Interviewer: The target is 3-phosphoglycerate kinase from Pseudomonas.

Target sequence: MKPVAWLIAALLPLAGGAAASARLELQPQPAGAQVELCFAGEDAPLRYELIVELHGPGGVARTRQAGEARGDGCPVITRLGAAPGSLIEARLSWQRQGQAQPAIERRLQL

Starting nanobody: QVQLQESGGGLVQPGGSLRLSCAASGFTFSTYGMYWVRQAPEKGLEWVSTITFISNAKYYKDSVKGRFTVSRDNAKNTLYLQMNSLKPEDAAQYYCARRGSHEKGDDYRGQGTQVTVSS

Predicted complex (target, then binder):
Amino acid sequence: MKPVAWLIAALLPLAGGAAASARLELQPQPAGAQVELCFAGEDAPLRYELIVELHGPGGVARTRQAGEARGDGCPVITRLGAAPGSLIEARLSWQRQGQAQPAIERRLQL
Amino acid sequence: QVQLQESGGGLVQPGGSLRLSCAASGFTFSTYGMYWVRQAPEKGLEWVSTITFISNAKYYKDSVKGRFTVSRDNAKNTLYLQMNSLKPEDAAQYYCARRGSHEKGDDYRGQGTQVTVSS
């Protein structure tokens, strides 16, 4: 039940949530991790570059994924195999309507 | 074109110190983890140290822990290796390296710089 059914109040939160946003997550998985990049908000042109490095006992693995997106969606969902003790580092560089946004960085120690 | 140029090697007495530098160009240095490797006569290529690109986490071969310090300066596109308390077994050609991004198994390294330790 939505007790604050004020028409004006219900419309303001929806308008405030339309701006494009990015979410970069590294999630531990059995024998590794999952990397997920998702965008949400206004249907606007987005460009992105995601760099991921995995540092483990056997060395370093590196990936680069770049592309274009619009509005909602998860353009990157990738599983990485990794030994215990590995370090995963990820950096997202992205633009909204041609304007650079603050980079998003994540790390995961397994 | 990726270029890595090592410098700072030389001849030192046991217990001495050297600081190696690696000048990088032709790629976005700040988005790569970097390595030091070395090769002595009659030995294969040996990993020495790693520094990661986001948190600057540092890893060392056990025999150099506490004596060597890896660091980087992303504004100068330069990787460093401070080597203290040098031993005869540290004598080698030292290389900086990065992982290849487009082809599996391809690492880039420079020409190397010679470290000689003599009593």

All structures and shifts in binding here are computed, not measured.

With each chain numbered sequentially, the first candidate has glutamate in place of the binder's Thr31 and histidine in place of Ile54. How does it fare?

Designer: It is predicted to bind far more weakly. Originally, Thr31 makes a backbone hydrogen bond to the target's Arg62, while Ile54 makes one to Glu89 and rests against Glu89, Ala90 and Glu105. The mutant has no reliable pose, and neither mutation can be blamed alone.

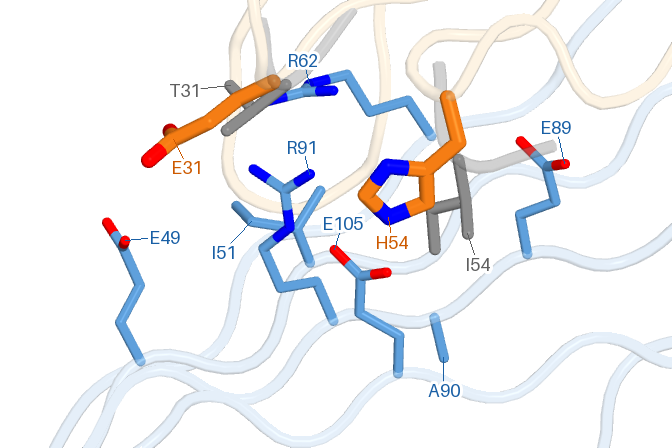
Glutamate in place of Thr31 and histidine in place of Ile54, overlaid on the earlier pose, with old side chains gray, new ones orange and target residues, including Arg62 and Glu89, blue. Each close-up shows one of several predicted models, with close polar atoms joined by dashes; only those that persist from model to model count as bonds in the text.

Interviewer: What about asparagine in place of both Tyr32 and Tyr35?

Designer: That comes out far behind the start in the prediction. Tyr32 lies against the target's Arg62, while Tyr35 has no steady contact. The new complex is uncertain, but losing two rings may cost both packing and support for CDR1.

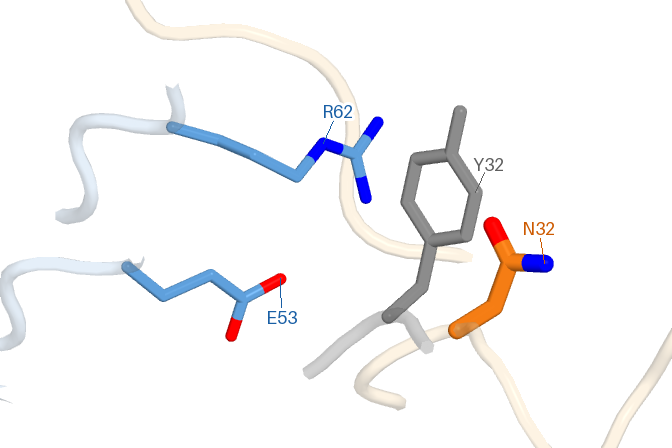
Asparagine in place of Tyr32, with target Glu53 and Arg62.

Interviewer: And proline in place of Lys58?

Designer: The modelled interaction gets weaker. Lys58 has no consistent partner on the target, and the mutant cannot be placed confidently, so contacts don't explain it.

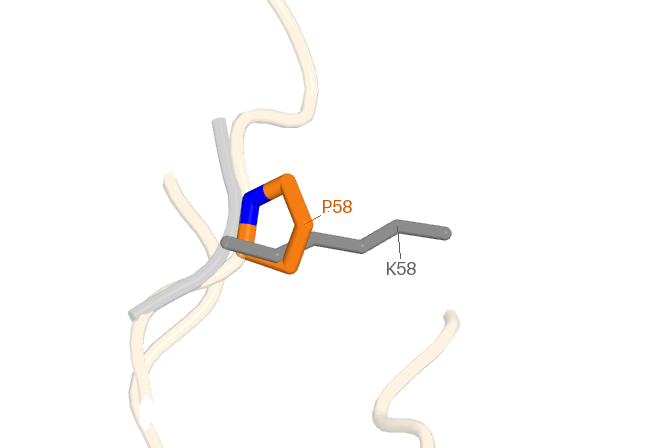
Proline in place of Lys58, overlaid on the earlier pose, with no target residue close enough to draw.

Interviewer: Aspartate in place of Ser55?

Designer: It is expected to reduce affinity. Ser55 hydrogen-bonds to the target's Glu89 and Arg107. Aspartate might suit the arginine, but repulsion from the glutamate could outweigh that, although there is no dependable pose to show it.

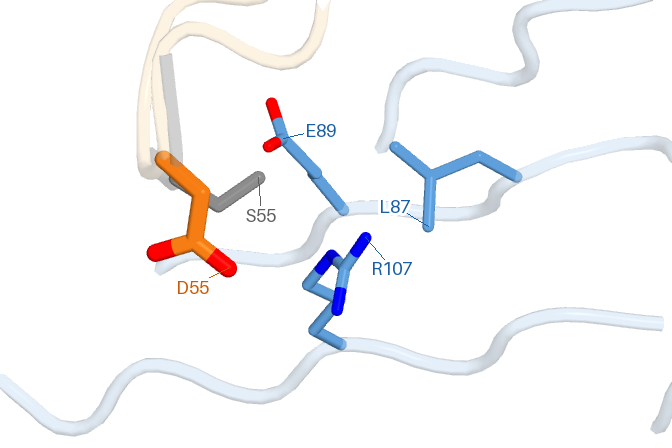
Aspartate in place of Ser55, with target Leu87, Glu89 and Arg107.

Interviewer: How about aspartate in place of Thr31?

Designer: This candidate is predicted to bind far more tightly and becomes the current lead. Asp31 keeps the backbone bond to the target's Arg62, adds a salt bridge with Arg91 and packs against Ile51. The binder's Ser30 also gains a backbone bond to that same Arg91. These gains apparently outweigh the like charge of the target's nearby Glu49 and a lost contact between binder Thr52 and target Leu87.

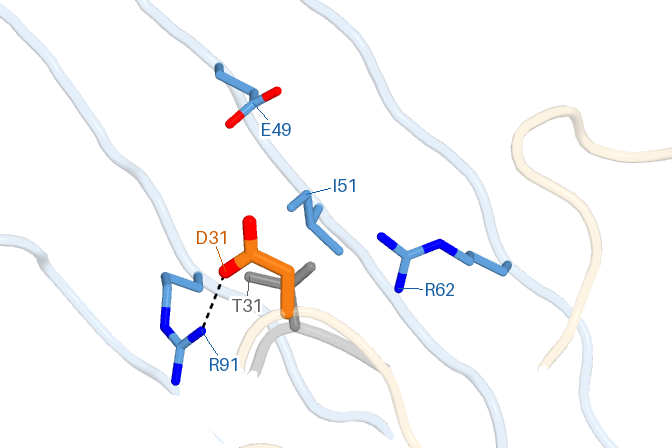
Aspartate in place of Thr31, with target Glu49, Ile51, Arg62 and Arg91.

Interviewer: With Asp31 kept, what does lysine in place of Ile54 do?

Designer: The modelled interaction gets much weaker. Ile54 sits against the target's Glu89, Ala90, Arg91 and Glu105. Those glutamates might seem to invite lysine, but compact, nonpolar packing may matter more here. Where the mutant sits is unresolved.

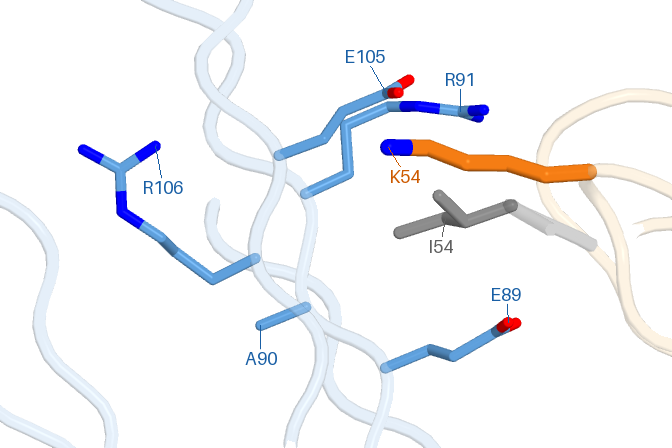
Lysine in place of Ile54, overlaid on the earlier pose, with target Glu89, Arg91 and Glu105.

Interviewer: And lysine in place of Ala57?

Designer: It comes out behind in the prediction. Ala57 only grazes the target's Leu87, whereas lysine packs against it. Bringing a charge up to a hydrophobic side chain may cost more than the contact returns.

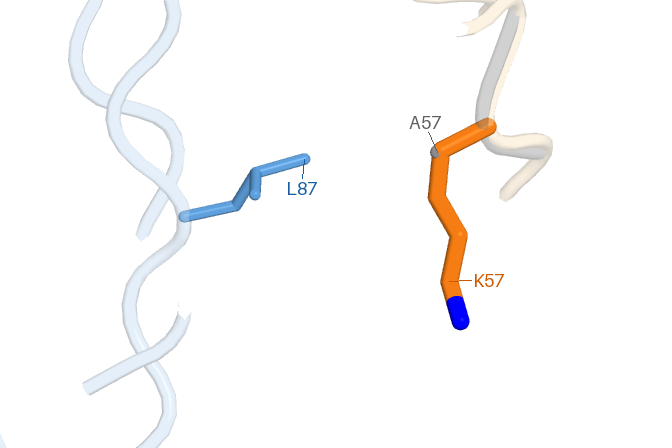
Lysine in place of Ala57, with target Leu87.

Interviewer: What about glycine in place of Asp31, together with phenylalanine in place of Ser55?

Designer: That is expected to be a much weaker binder. Glycine cannot form the salt bridge to the target's Arg91, and phenylalanine lacks the hydroxyl that bonds to Glu89. Either loss could matter, and no trustworthy pose emerges.

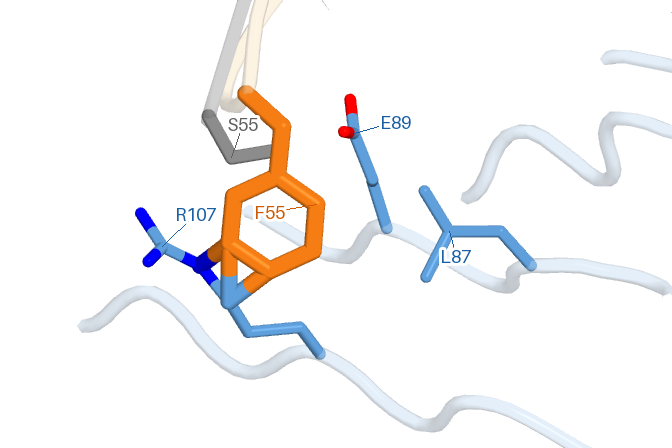
Phenylalanine in place of Ser55, with target Leu87, Glu89 and Arg107.

Interviewer: Tryptophan in place of Tyr32, with valine in place of Ile54?

Designer: The pair is predicted to bind far more weakly. A larger ring may fit poorly against the target's Arg62, or the shorter valine may lose packing around Glu89 and Glu105. Without a settled pose or separate mutations, both remain guesses.

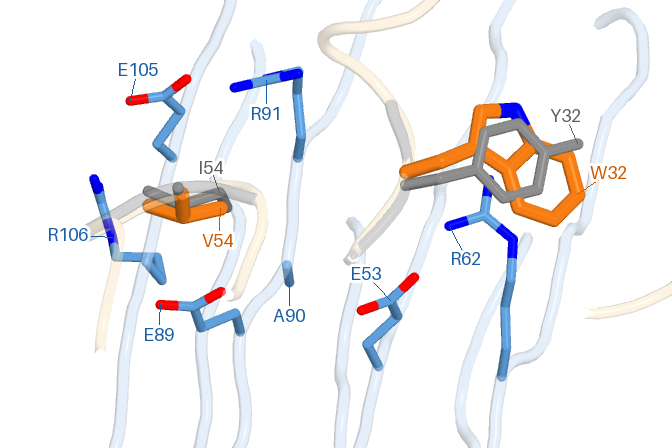
Tryptophan in place of Tyr32 and valine in place of Ile54, with target Arg62, Glu89 and Glu105.

Interviewer: In CDR3, how does asparagine in place of His102 fare?

Designer: It is expected to enhance affinity, and joins Asp31 in the current lead. His102 has no stable contact, and asparagine only brushes the target's Arg62 and Arg64, so the contacts explain little of the gain.

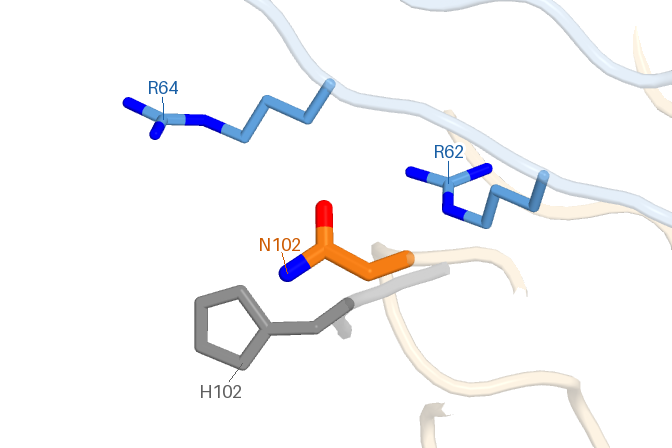
Asparagine in place of His102, with target Arg62 and Arg64.

Interviewer: Glycine in place of Arg99?

Designer: The prediction puts it far behind. Arg99 hydrogen-bonds to the backbone of the target's Val60 and lies against Val60 and Arg62, while glycine merely skims Arg62. The binder's Ser30 also loses its bond to target Arg91. A new contact between framework Trp47 and target Gly58 apparently cannot compensate.

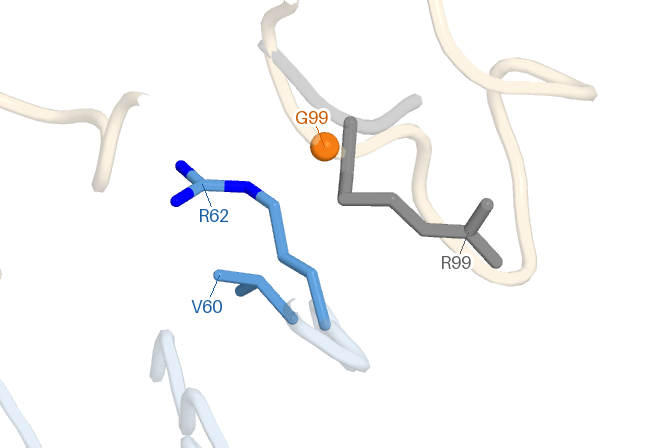
Glycine in place of Arg99, with target Val60 and Arg62.

Interviewer: What happens with arginine in place of Ser101?

Designer: The modelled interaction becomes far weaker. Ser101 lightly touches the target's Arg62, Thr63 and Arg64. The mutant's placement is uncertain, but another positive charge beside two arginines would plausibly be repelled.

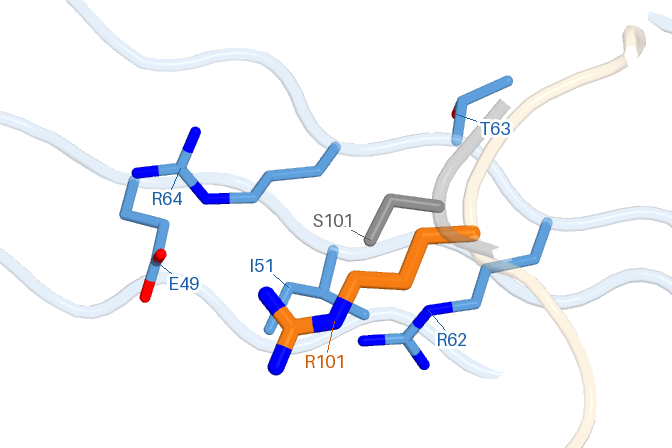
Arginine in place of Ser101, overlaid on the earlier pose, with target Arg62, Thr63 and Arg64.

Interviewer: And aspartate in place of Ser101?

Designer: It is predicted to bind more tightly and is carried forward. Asp101 forms a salt bridge with the target's Arg62, packs against Arg64 and bonds to it backbone to backbone. Turning a glancing touch into definite contacts probably accounts for the gain.

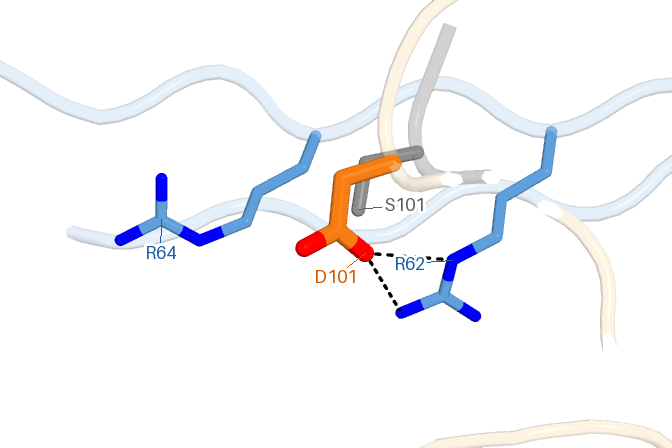
Aspartate in place of Ser101, with target Arg62 and Arg64.

Interviewer: What about proline in place of Lys58, combined with aspartate in place of Gly100?

Designer: This candidate comes out ahead in the prediction, and both mutations enter the current lead. Position 58 still has no steady contact, and position 100 still just grazes the target's Arg62. Elsewhere, binder Tyr35 now meets target Val60, and binder Trp47 packs against target Pro57 and bonds to its backbone. The binder's Ser30 loses its bond to target Arg91, and Asp31 no longer sits against the target's Ile51 or near Glu49. This suggests a shift in how the binder sits. Proline alone was unfavorable in an earlier background, so the credit stays with the pair.

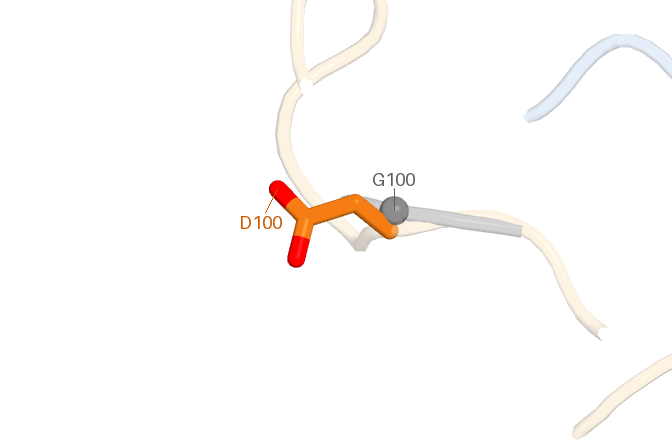
Aspartate in place of Gly100, with no target residue close enough to draw.

Interviewer: Phenylalanine in place of Ile54?

Designer: That is expected to be a weaker binder. It keeps the backbone bond to the target's Glu89 and the packing with Glu89 and Glu105, but trades Ala90 for Arg106 and Arg107. Isoleucine's shape may simply fit better.

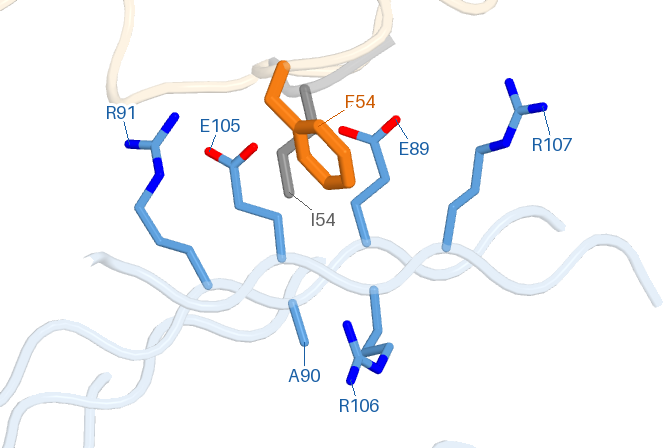
Phenylalanine in place of Ile54, with target Glu89, Ala90, Glu105, Arg106 and Arg107.

Interviewer: How about tyrosine in place of Asp101?

Designer: Predicted binding is essentially unchanged, so Asp101 stays. Tyrosine gives up the salt bridge but lies against the target's Ile51, Arg62 and Arg64. The binder's Thr50 and Glu103 lose contacts with target Gly59 and Thr63, respectively. Aromatic packing seems to make up the difference.

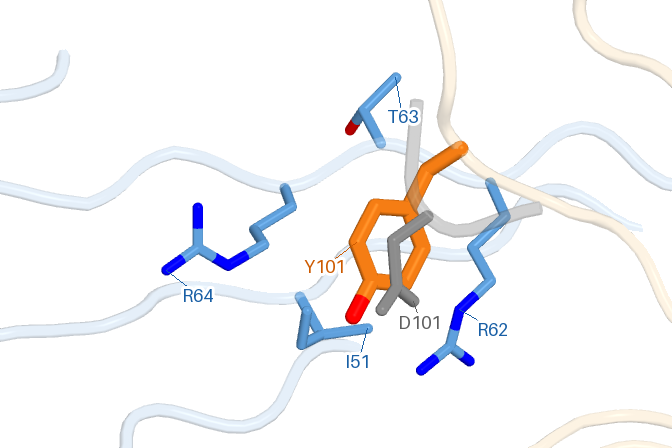
Tyrosine in place of Asp101, with target Ile51, Arg62 and Arg64.

Interviewer: Isoleucine in place of Thr52, plus threonine in place of Ile54?

Designer: Together they are expected to reduce affinity sharply. Ile52 loses threonine's hydrogen bond to the target's Glu89, although Thr54 adds bonds to Glu89 and Arg107. The binder's Trp47 also loses its bond to target Pro57, and Thr50 its packing with target Gly59 and Val60. The new bonds apparently cannot offset the losses, though neither mutation is isolated.

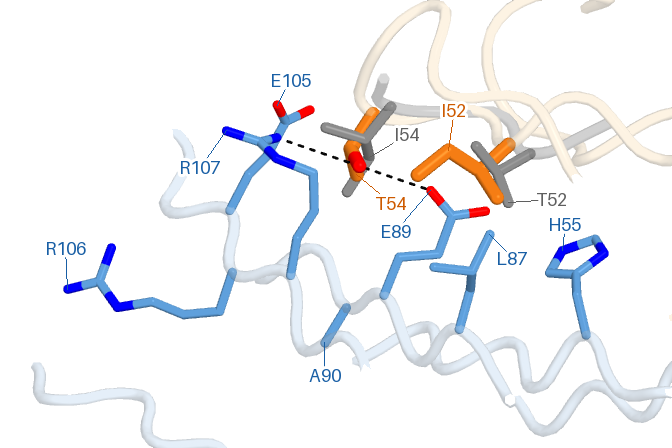
Isoleucine in place of Thr52 and threonine in place of Ile54, with target His55, Glu89 and Arg107.

Interviewer: And isoleucine in place of Ala57, with glycine in place of Glu103?

Designer: This candidate is predicted to bind more weakly. Ile57 goes beyond alanine's light touch to pack against the target's Leu87 and Arg107, while Gly103 loses glutamate's contact with Thr63 and only brushes Arg62. Bulk at 57 or a looser CDR3 could be responsible.

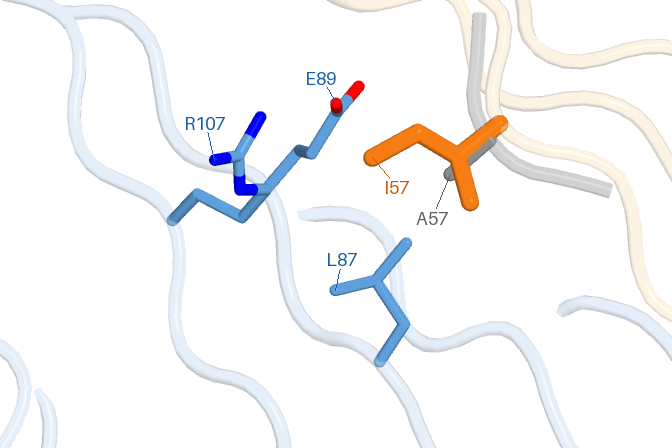
Isoleucine in place of Ala57, with target Leu87, Glu89 and Arg107.

Interviewer: What about arginine in place of both Gly33 and Tyr35?

Designer: The modelled interaction gets much weaker. Gly33 bonds through its backbone to the target's Glu53, and Tyr35 rests on Val60. Two long, charged side chains may crowd that area, but there is no convincing pose to confirm it.

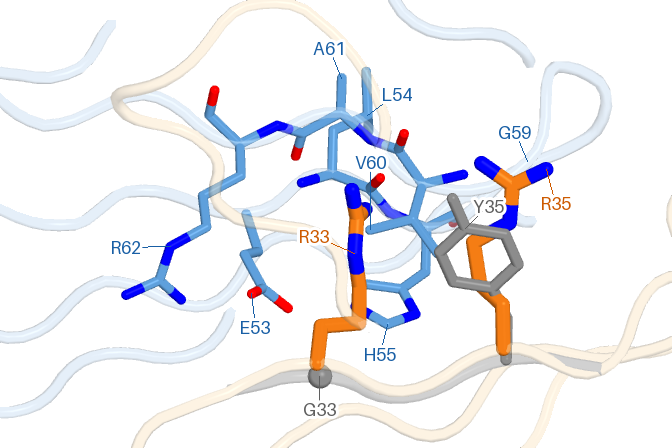
Arginine in place of Gly33 and Tyr35, overlaid on the earlier pose, with target Glu53, His55, Val60 and Arg62.

Interviewer: Which candidate ranks highest overall?

Designer: The one carrying Asp31, Pro58, Asp100, Asp101 and Asn102. It is predicted to bind far more tightly than the start, with a confidently modelled interface.

Its sequence: QVQLQESGGGLVQPGGSLRLSCAASGFTFSDYGMYWVRQAPEKGLEWVSTITFISNAPYYKDSVKGRFTVSRDNAKNTLYLQMNSLKPEDAAQYYCARRDDNEKGDDYRGQGTQVTVSS

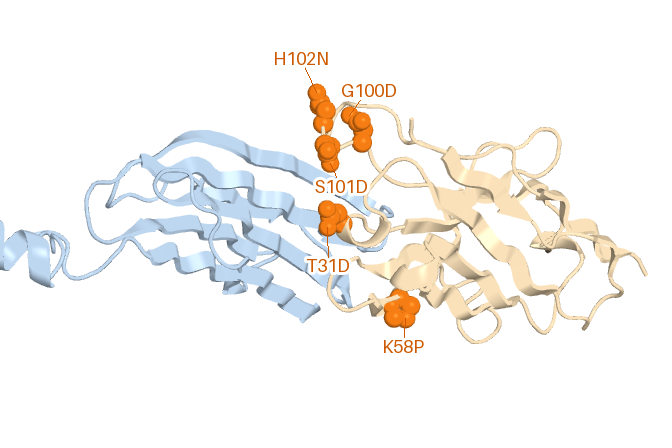
The whole final complex, with the target pale blue, the binder pale orange and side chains that differ from the start as orange spheres.

Interviewer: So what does this target want from a binder?

Designer: The predictions favor partners for its arginines: aspartate at binder position 31 for target Arg91, tyrosine at 32 against Arg62, and aspartate or tyrosine at 101 for Arg62 and Arg64. In CDR2, they favor small hydroxyl side chains at 52 and 55, which join the backbone of 53 to 55 in bonding to the target's Glu89, with isoleucine packing at 54. The binder's Tyr35, Trp47, Thr50, Tyr59 and Arg99 cover the target's stretch from His55 to Arg62. Asn102 and the pairing of Pro58 with Asp100 are also favored, despite little direct contact.

They argue against arginine at binder position 101, aspartate at 55, lysine or phenylalanine at 54, lysine at 57 and glycine at 99. Acidic and basic residues lie close together on this target, so a new charge likely has to suit all its neighbors, and extra contact alone does not ensure tighter predicted binding.